Interviewer: The target is the sensory transduction protein regX3 from Alphaproteobacteria: MLLARLRAQLRQHEQSEEAVFTIGPYTFRPSAKLLVDGKGSKIRLTEKETSILKFLYRAGEKVITREVLLHEVWGYNAGITTHTLETHIYRLRQKIERDPSNAQLLVTEGGGYKLVP

The starting design is a 68-residue minibinder: MPPKEKIFIFITVSTRREFRRAMRRVLRFVRRHRFRLTNIFIDPDETIFEYWDHEGNLLLVSVVFEPQ

The two are predicted to dock like this:
């Protein structure tokens, strides 16, 4: 259907590599795998860390289950486990939380995670 | 089945020498405690090694590559 194709292309354009998001004190630039704080300090992200933040941001503070997040970031893989996701959540919290042991931005809730920008 | 205990090792390296040194220490720990490598998750900028021992303990070694 032509209209469906056009709407998909418009959504892709709106999600251009120039997209910039706000997460707490940071400006998040997914295309650059970068967070910048209010003082201009730069925090580099891995590709998977970037994908996690981007997906959770676009979910609009909804809780995303561990299974969904694993599938969306790593694809369905028989060997992948929630322990791999836990490793990435830990690393992200070290980078973005004022107190990683009391997360305020990347929050564990229910059977998953949400981002509170 | 949830692991009996989980051990996480986080390593950031920028050179092959740093990587080899860090992994040498990891492999000593792995051999001492009889962990078995069960999975490797490889990406361009990071690798995760997953080990289990026969008592049901889990070891995850997360290596991030950050060139200077």
């Amino acid at each position: 259907m032509l209209l469906a194709r056009l709407r998909a292309q418009l959504r892709q354009h709106e999600q251009s590599e120039e997209a910039v998001f706000t997460i707490g004190p940071y400006t998040f630039r997914p295309s650059a795998k970068l967070l910048v704080d209010g003082k201009g300090s730069k925090i580099r992200l891995t590709e998977k860390e970037t994908s996690i933040l981007k997906f959770l941001y676009r979910a609009g503070e909804k809780v995303i289950t561990r299974e969904v997040l694993l599938h969306e970031v790593w694809g369905y893989n028989a060997g992948i486990t929630t322990h791999t996701l836990e490793t990435h959540i830990y690393r992200l919290r070290q980078k973005i939380e004022r107190d990683p042991s009391n997360a305020q931005l990347l929050v564990t809730e229910g059977g998953g995670y949400k981002l509170v920008p | 089945m949830p692991p009996k205990e989980k051990i996480f090792i986080f390593i950031t390296v920028s050179t092959r020498r740093e990587f080899r040194r860090a992994m040498r220490r990891v492999l000593r720990f792995v051999r001492r405690h009889r962990f078995r490598l069960t999975n490797i998750f490889i990406d361009p900028d990071e690798t995760i090694f997953e080990y289990w021992d026969h008592e049901g303990n889990l070891l995850l070694v997360s290596v991030v590559f950050e060139p200077q």

Where do they meet?

Designer: The binder's four strands lie against target helices and loops, where threonines and histidines mix with charged residues such as Lys48, Glu86 and Arg91. Every structure and binding effect here is predicted, not measured in a laboratory. Each variant is compared with the working design, the best so far.

Interviewer: Is binding gained or reduced with the binder swaps Asp43 to Gln and Asp45 to Leu?

Designer: Sharply reduced, in the prediction. Asp43 forms a salt bridge with target Lys48, and Asp45 with target Lys33. The variant finds no reliable pose, plausibly because both negative charges are gone.

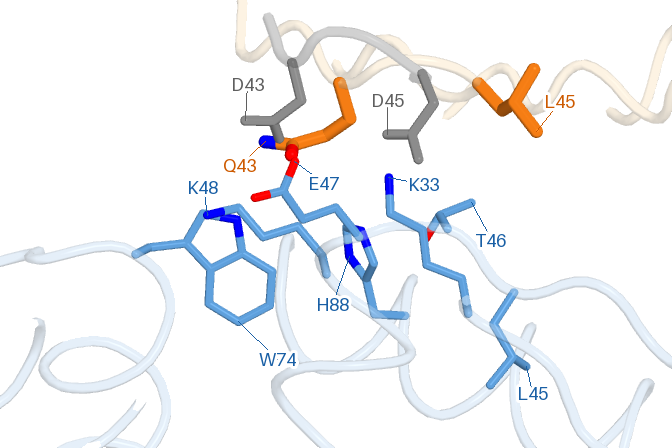
Asp43 to Gln and Asp45 to Leu near target Lys33 and Lys48, with old side chains gray, new ones orange and target residues blue. Dashes in these pictures mark polar contacts in a single prediction; the text counts only contacts that most of the models share.

Interviewer: How do Glu50 to Phe and Val63 to Ala look for binding?

Designer: Poor; predicted binding deteriorates badly, with no dependable placement. Glu50 only grazes target Thr81 and Val63 has no steady partner, so contacts don't explain it.

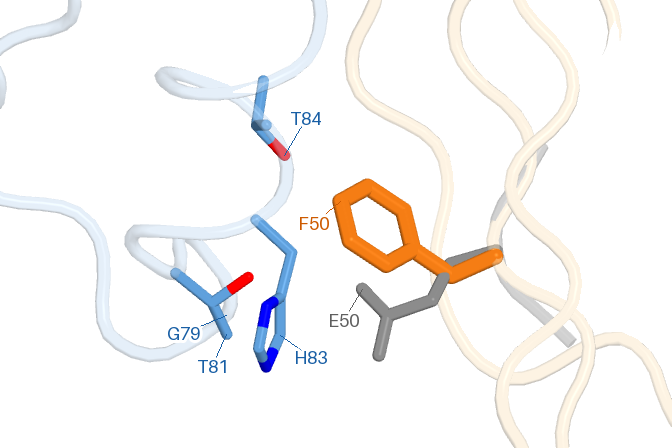
Glu50 to Phe, overlaid on the earlier pose, near target Thr81 and His83.

Interviewer: After Lys6 to Gln and Val63 to Leu, does binding go down?

Designer: Yes, modelled binding falls steeply and the pose becomes uncertain. Neutral glutamine cannot keep Lys6's salt bridge to target Glu86, though the other swap may contribute.

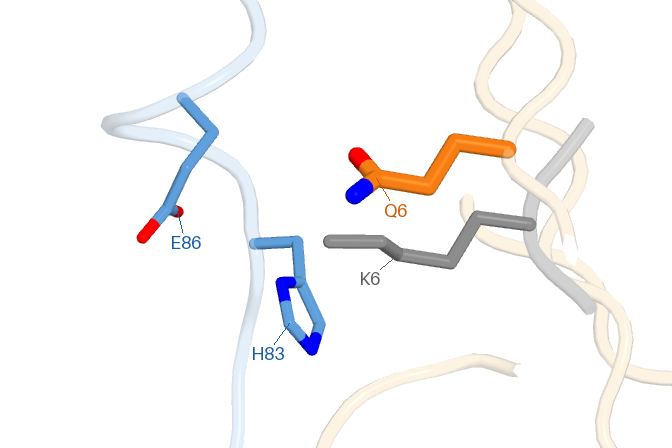
Lys6 to Gln near target His83 and Glu86.

Interviewer: Would Glu46 to Arg be worth keeping?

Designer: No, expected binding declines greatly. Binder Glu46 hydrogen-bonds to target Thr46 and His88, whereas the variant has no settled pose. A long, positive side chain probably fits badly near target Lys48 and Arg91.

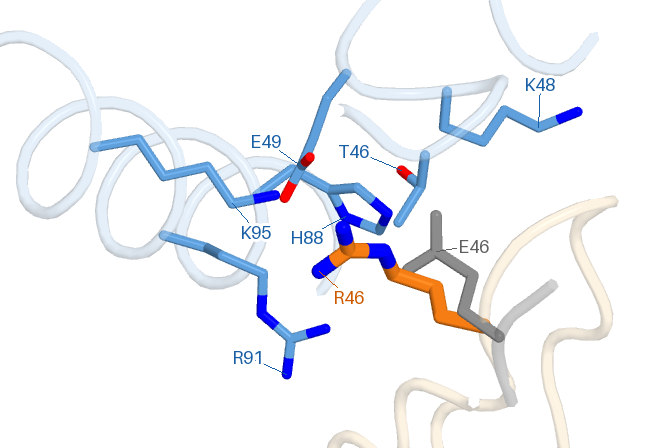
Glu46 to Arg, overlaid on the earlier pose, near target Thr46, His88 and Arg91.

Interviewer: Is binding gained or reduced with Asp45 to Thr and Glu46 to Thr?

Designer: Predicted binding is much reduced, and the docking is unreliable. Short, neutral threonines would forfeit the salt bridge to target Lys33 and may not reach target His88.

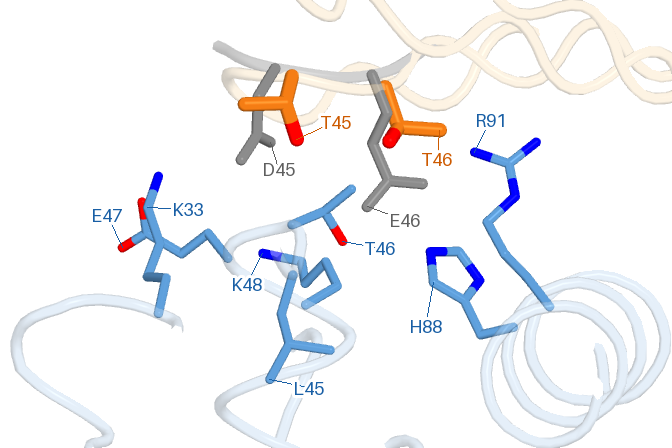
Asp45 to Thr and Glu46 to Thr, overlaid on the earlier pose, near target Lys33, Thr46 and His88.

Interviewer: How do Phe41 to Ile and Glu46 to His look?

Designer: Poor; computed binding is far weaker, without a trustworthy pose. Phe41 rests on target Gly79 and Ile80, and Glu46 supplies charge and hydrogen bonds. Disturbing either could be responsible.

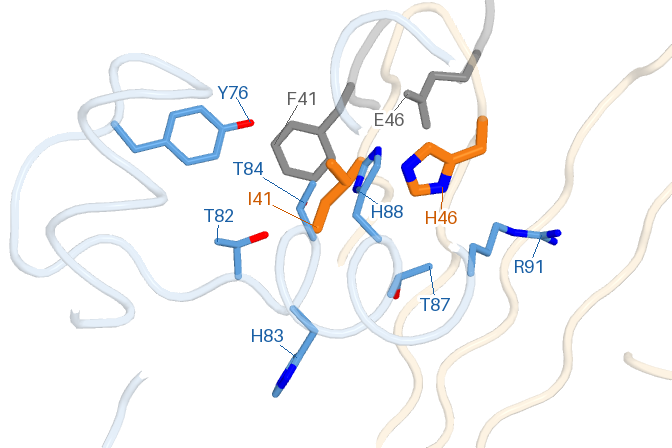
Phe41 to Ile and Glu46 to His near target Thr84, His88 and Arg91.

Interviewer: With Phe41 to Thr and Glu66 to Leu, does binding drop?

Designer: No, it is predicted to rise. Thr41 trades those contacts with target Gly79 and Ile80 for a hydrogen bond to target Thr84, a natural partner for its hydroxyl. Leu66 leans on target Arg44, where glutamate had no steady contact. Binder Asp43, Pro44 and Ile48 also gain contacts with target Trp74, Glu47 and Thr84, respectively. Neither swap can be credited alone, and both enter the working design.

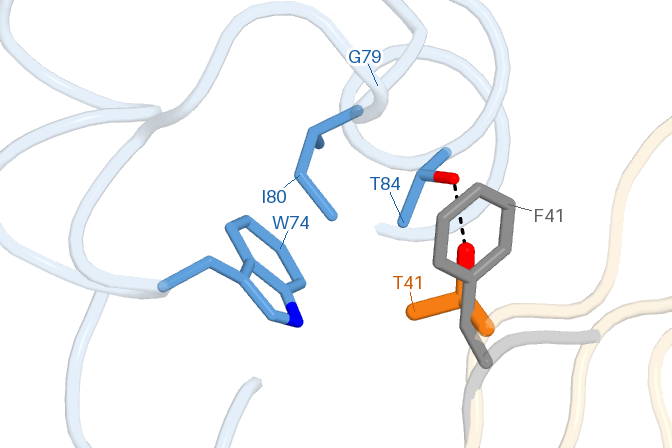
Phe41 to Thr near target Gly79, Ile80 and Thr84.

Interviewer: Would Ser62 to Trp be worth adopting?

Designer: No, modelled binding declines severely. Ser62 hydrogen-bonds to target Arg91, while tryptophan leaves the binder without a clear placement. Its bulky ring probably has too little room.

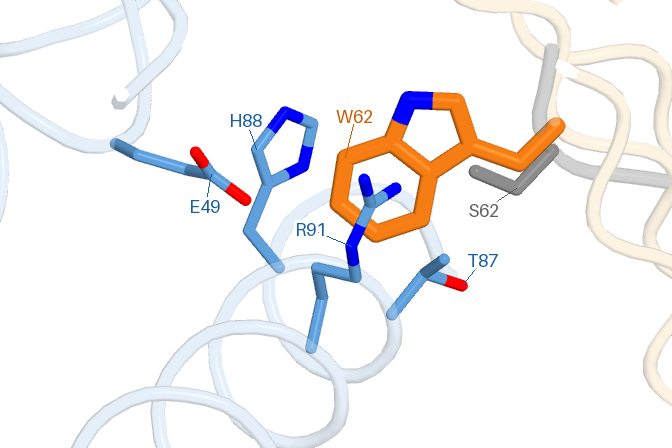
Ser62 to Trp near target His88 and Arg91.

Interviewer: Do Leu60 to Phe and Pro67 to Ala raise or reduce binding?

Designer: They reduce predicted binding heavily, and no reliable pose emerges. Leu60 sits against target His83, and Pro67's backbone hydrogen-bonds to target Arg44. Crowding by phenylalanine or a floppier tail could explain it.

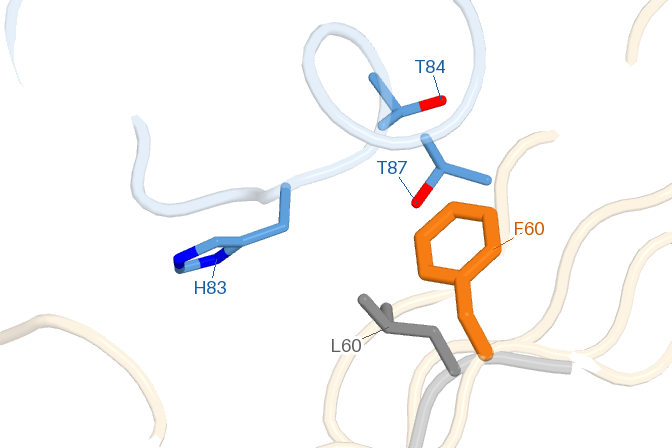
Leu60 to Phe near target His83, Thr84 and Thr87.

Interviewer: How do Asn39 to His and Glu46 to Asp look?

Designer: Promising: computed binding improves, and both are carried forward. Binder position 39 shifts from target Thr81 to Thr82. Asp46 keeps the hydrogen bond to target His88 and the salt bridge that Glu46 by now makes with target Arg91. It releases target Thr46 and nestles against that arginine. The shorter acid may fit better, but His39 could matter too.

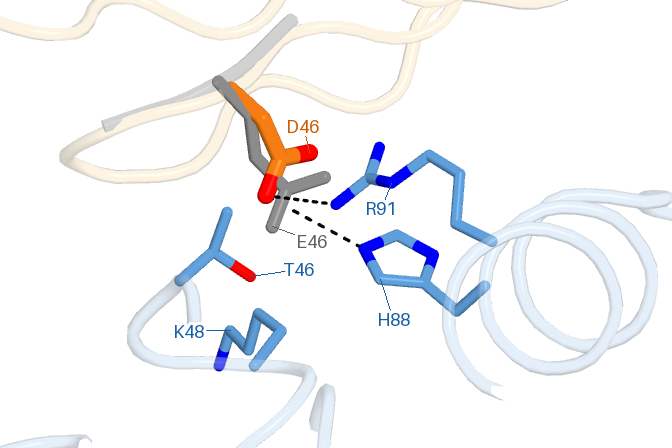
Glu46 to Asp near target Thr46, His88 and Arg91.

Interviewer: After His33 to Asn and Pro44 to Asp, does binding go down?

Designer: Yes, a long way in the prediction, although binder Asp46 gains a hydrogen bond to target Thr46. Position 33 has no steady contact either way, while Asp44 loses proline's contact with target Glu47. A looser loop or repulsion between acids may be the cause.

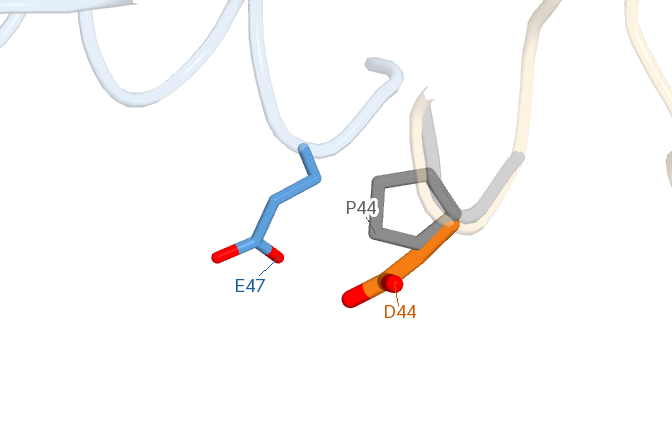
Pro44 to Asp near target Glu47.

Interviewer: Would Phe8 to Trp and Ile48 to Gln be worth keeping?

Designer: No, expected binding plunges and the pose is uncertain. Phe8 covers target Thr87 and Tyr90, and Ile48 meets target Thr84, Thr87 and His88. Extra bulk at one position or polarity at the other may spoil that packing.

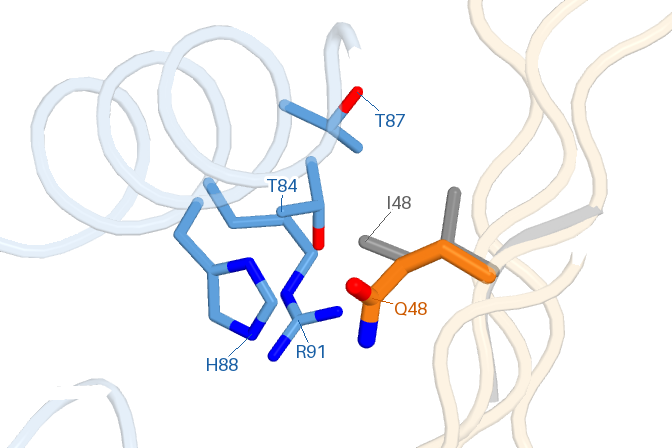
Ile48 to Gln, overlaid on the earlier pose, near target Thr84, Thr87 and His88.

Interviewer: Is binding gained or reduced with Phe10 to Thr?

Designer: Gained, by prediction, so it joins the working design. Phe10 lies against target Tyr90 and Arg91, whereas Thr10 only brushes the arginine. However, binder Ser62 now presses against that arginine, and binder Asp46 and the Pro67 backbone pick up hydrogen bonds to target Thr46 and Arg44, respectively. Removing the ring may let the sheet settle better.

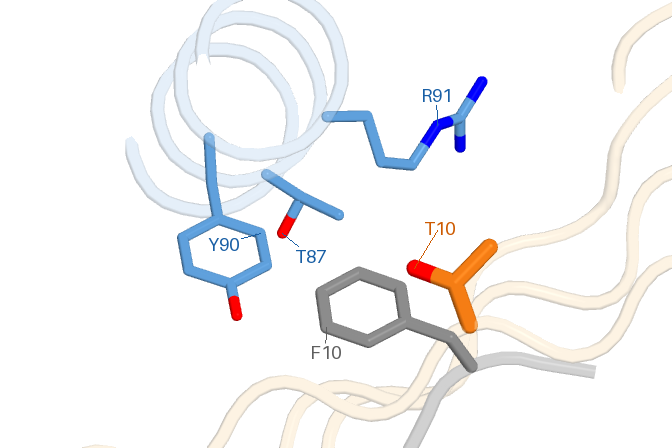
Phe10 to Thr near target Tyr90 and Arg91.

Interviewer: How does Asp43 to Trp look?

Designer: Poor; modelled binding is far worse, with no convincing pose. Asp43 touches target Lys48 and hydrogen-bonds to target Trp74. A large, neutral ring probably cannot replace that compact hydrogen-bond acceptor.

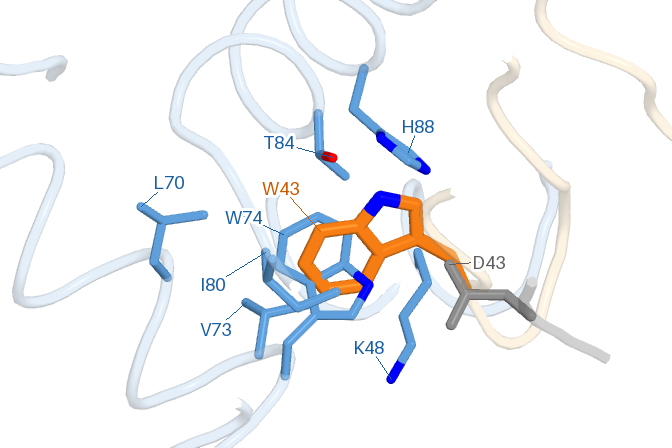
Asp43 to Trp, overlaid on the earlier pose, near target Lys48 and Trp74.

Interviewer: With Glu18 to Gly, His33 to Asn and Leu59 to Phe, does binding fall?

Designer: No, predicted binding goes up, and all three are kept. None steadily touches the target before or after, so contacts leave the gain unexplained. Asn33's presence here hints that Pro44 to Asp drove the earlier loss.

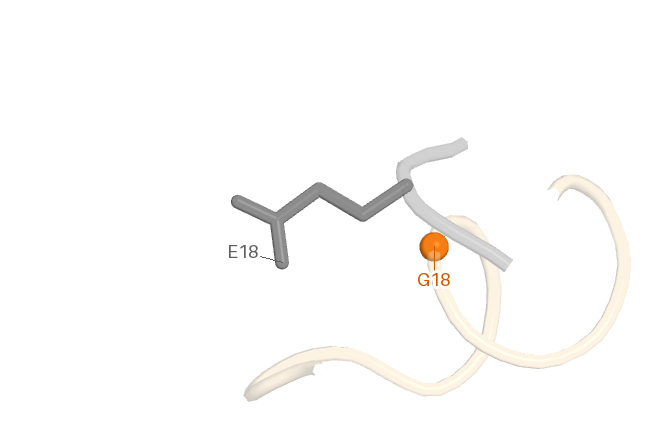
Glu18 to Gly, with no target residue close enough to draw.

Interviewer: Would Thr41 to Ser, Ser62 to Gln and Leu66 to Gly be worth adopting?

Designer: No, computed binding declines sharply. Ser41 keeps the hydrogen bond to target Thr84 but loses the packing. Gln62 gives up the hydrogen bond to target Arg91, and Gly66 and Pro67 both let go of target Arg44. Binder Asp46 also loses its bonds to target Thr46 and Arg91. New contacts from binder Pro44 and Glu50 to target Glu47 and His83 apparently cannot compensate.

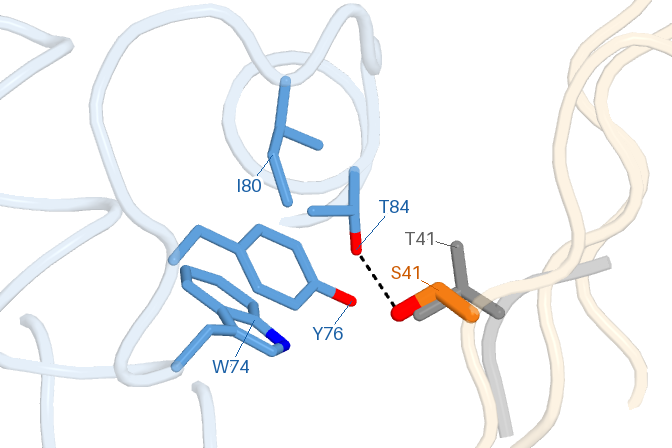
Thr41 to Ser near target Trp74 and Thr84.

Interviewer: Which design comes out best overall?

Designer: This one, predicted to bind far better than the start: MPPKEKIFITITVSTRRGFRRAMRRVLRFVRRNRFRLTHITIDPDDTIFEYWDHEGNLFLVSVVFLPQ

It carries Phe10 to Thr, Glu18 to Gly, His33 to Asn, Asn39 to His, Phe41 to Thr, Glu46 to Asp, Leu59 to Phe and Glu66 to Leu. Its interface is confidently modelled, with His39 now touching target Thr81 and hydrogen-bonding to the backbone of target Gly79.

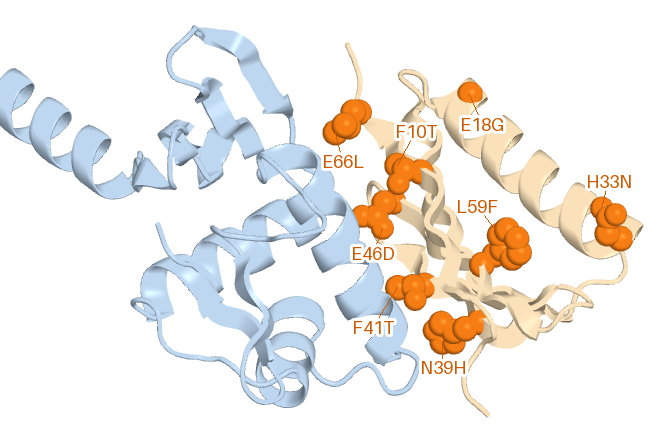
The final complex, with the target pale blue, the binder pale orange and side chains that differ from the start as orange spheres.

Interviewer: What does this target want from a binder?

Designer: The predictions favor an acidic cluster: binder Asp43 facing target Lys48 and Trp74, Asp45 facing target Lys33, and Asp46 facing target Thr46 and Arg91. They also favor small hydroxyl side chains on the sheet, with Thr41 at target Thr84, and Ser62 and Thr10 near target Arg91.

Around these, the favored design has hydrophobic packing: Phe8 and Ile48 around target Thr87, Leu58 and Leu60 on target His83, and Leu66 on target Arg44. Binder Lys6 pairs with target Glu86. Those preferences are less certain, since no variant isolates them.

The predictions most clearly advise against tryptophan at binder positions 43 and 62 and arginine at 46. More tentatively, they discourage neutralizing the acidic cluster or replacing binder Pro44 with another acid.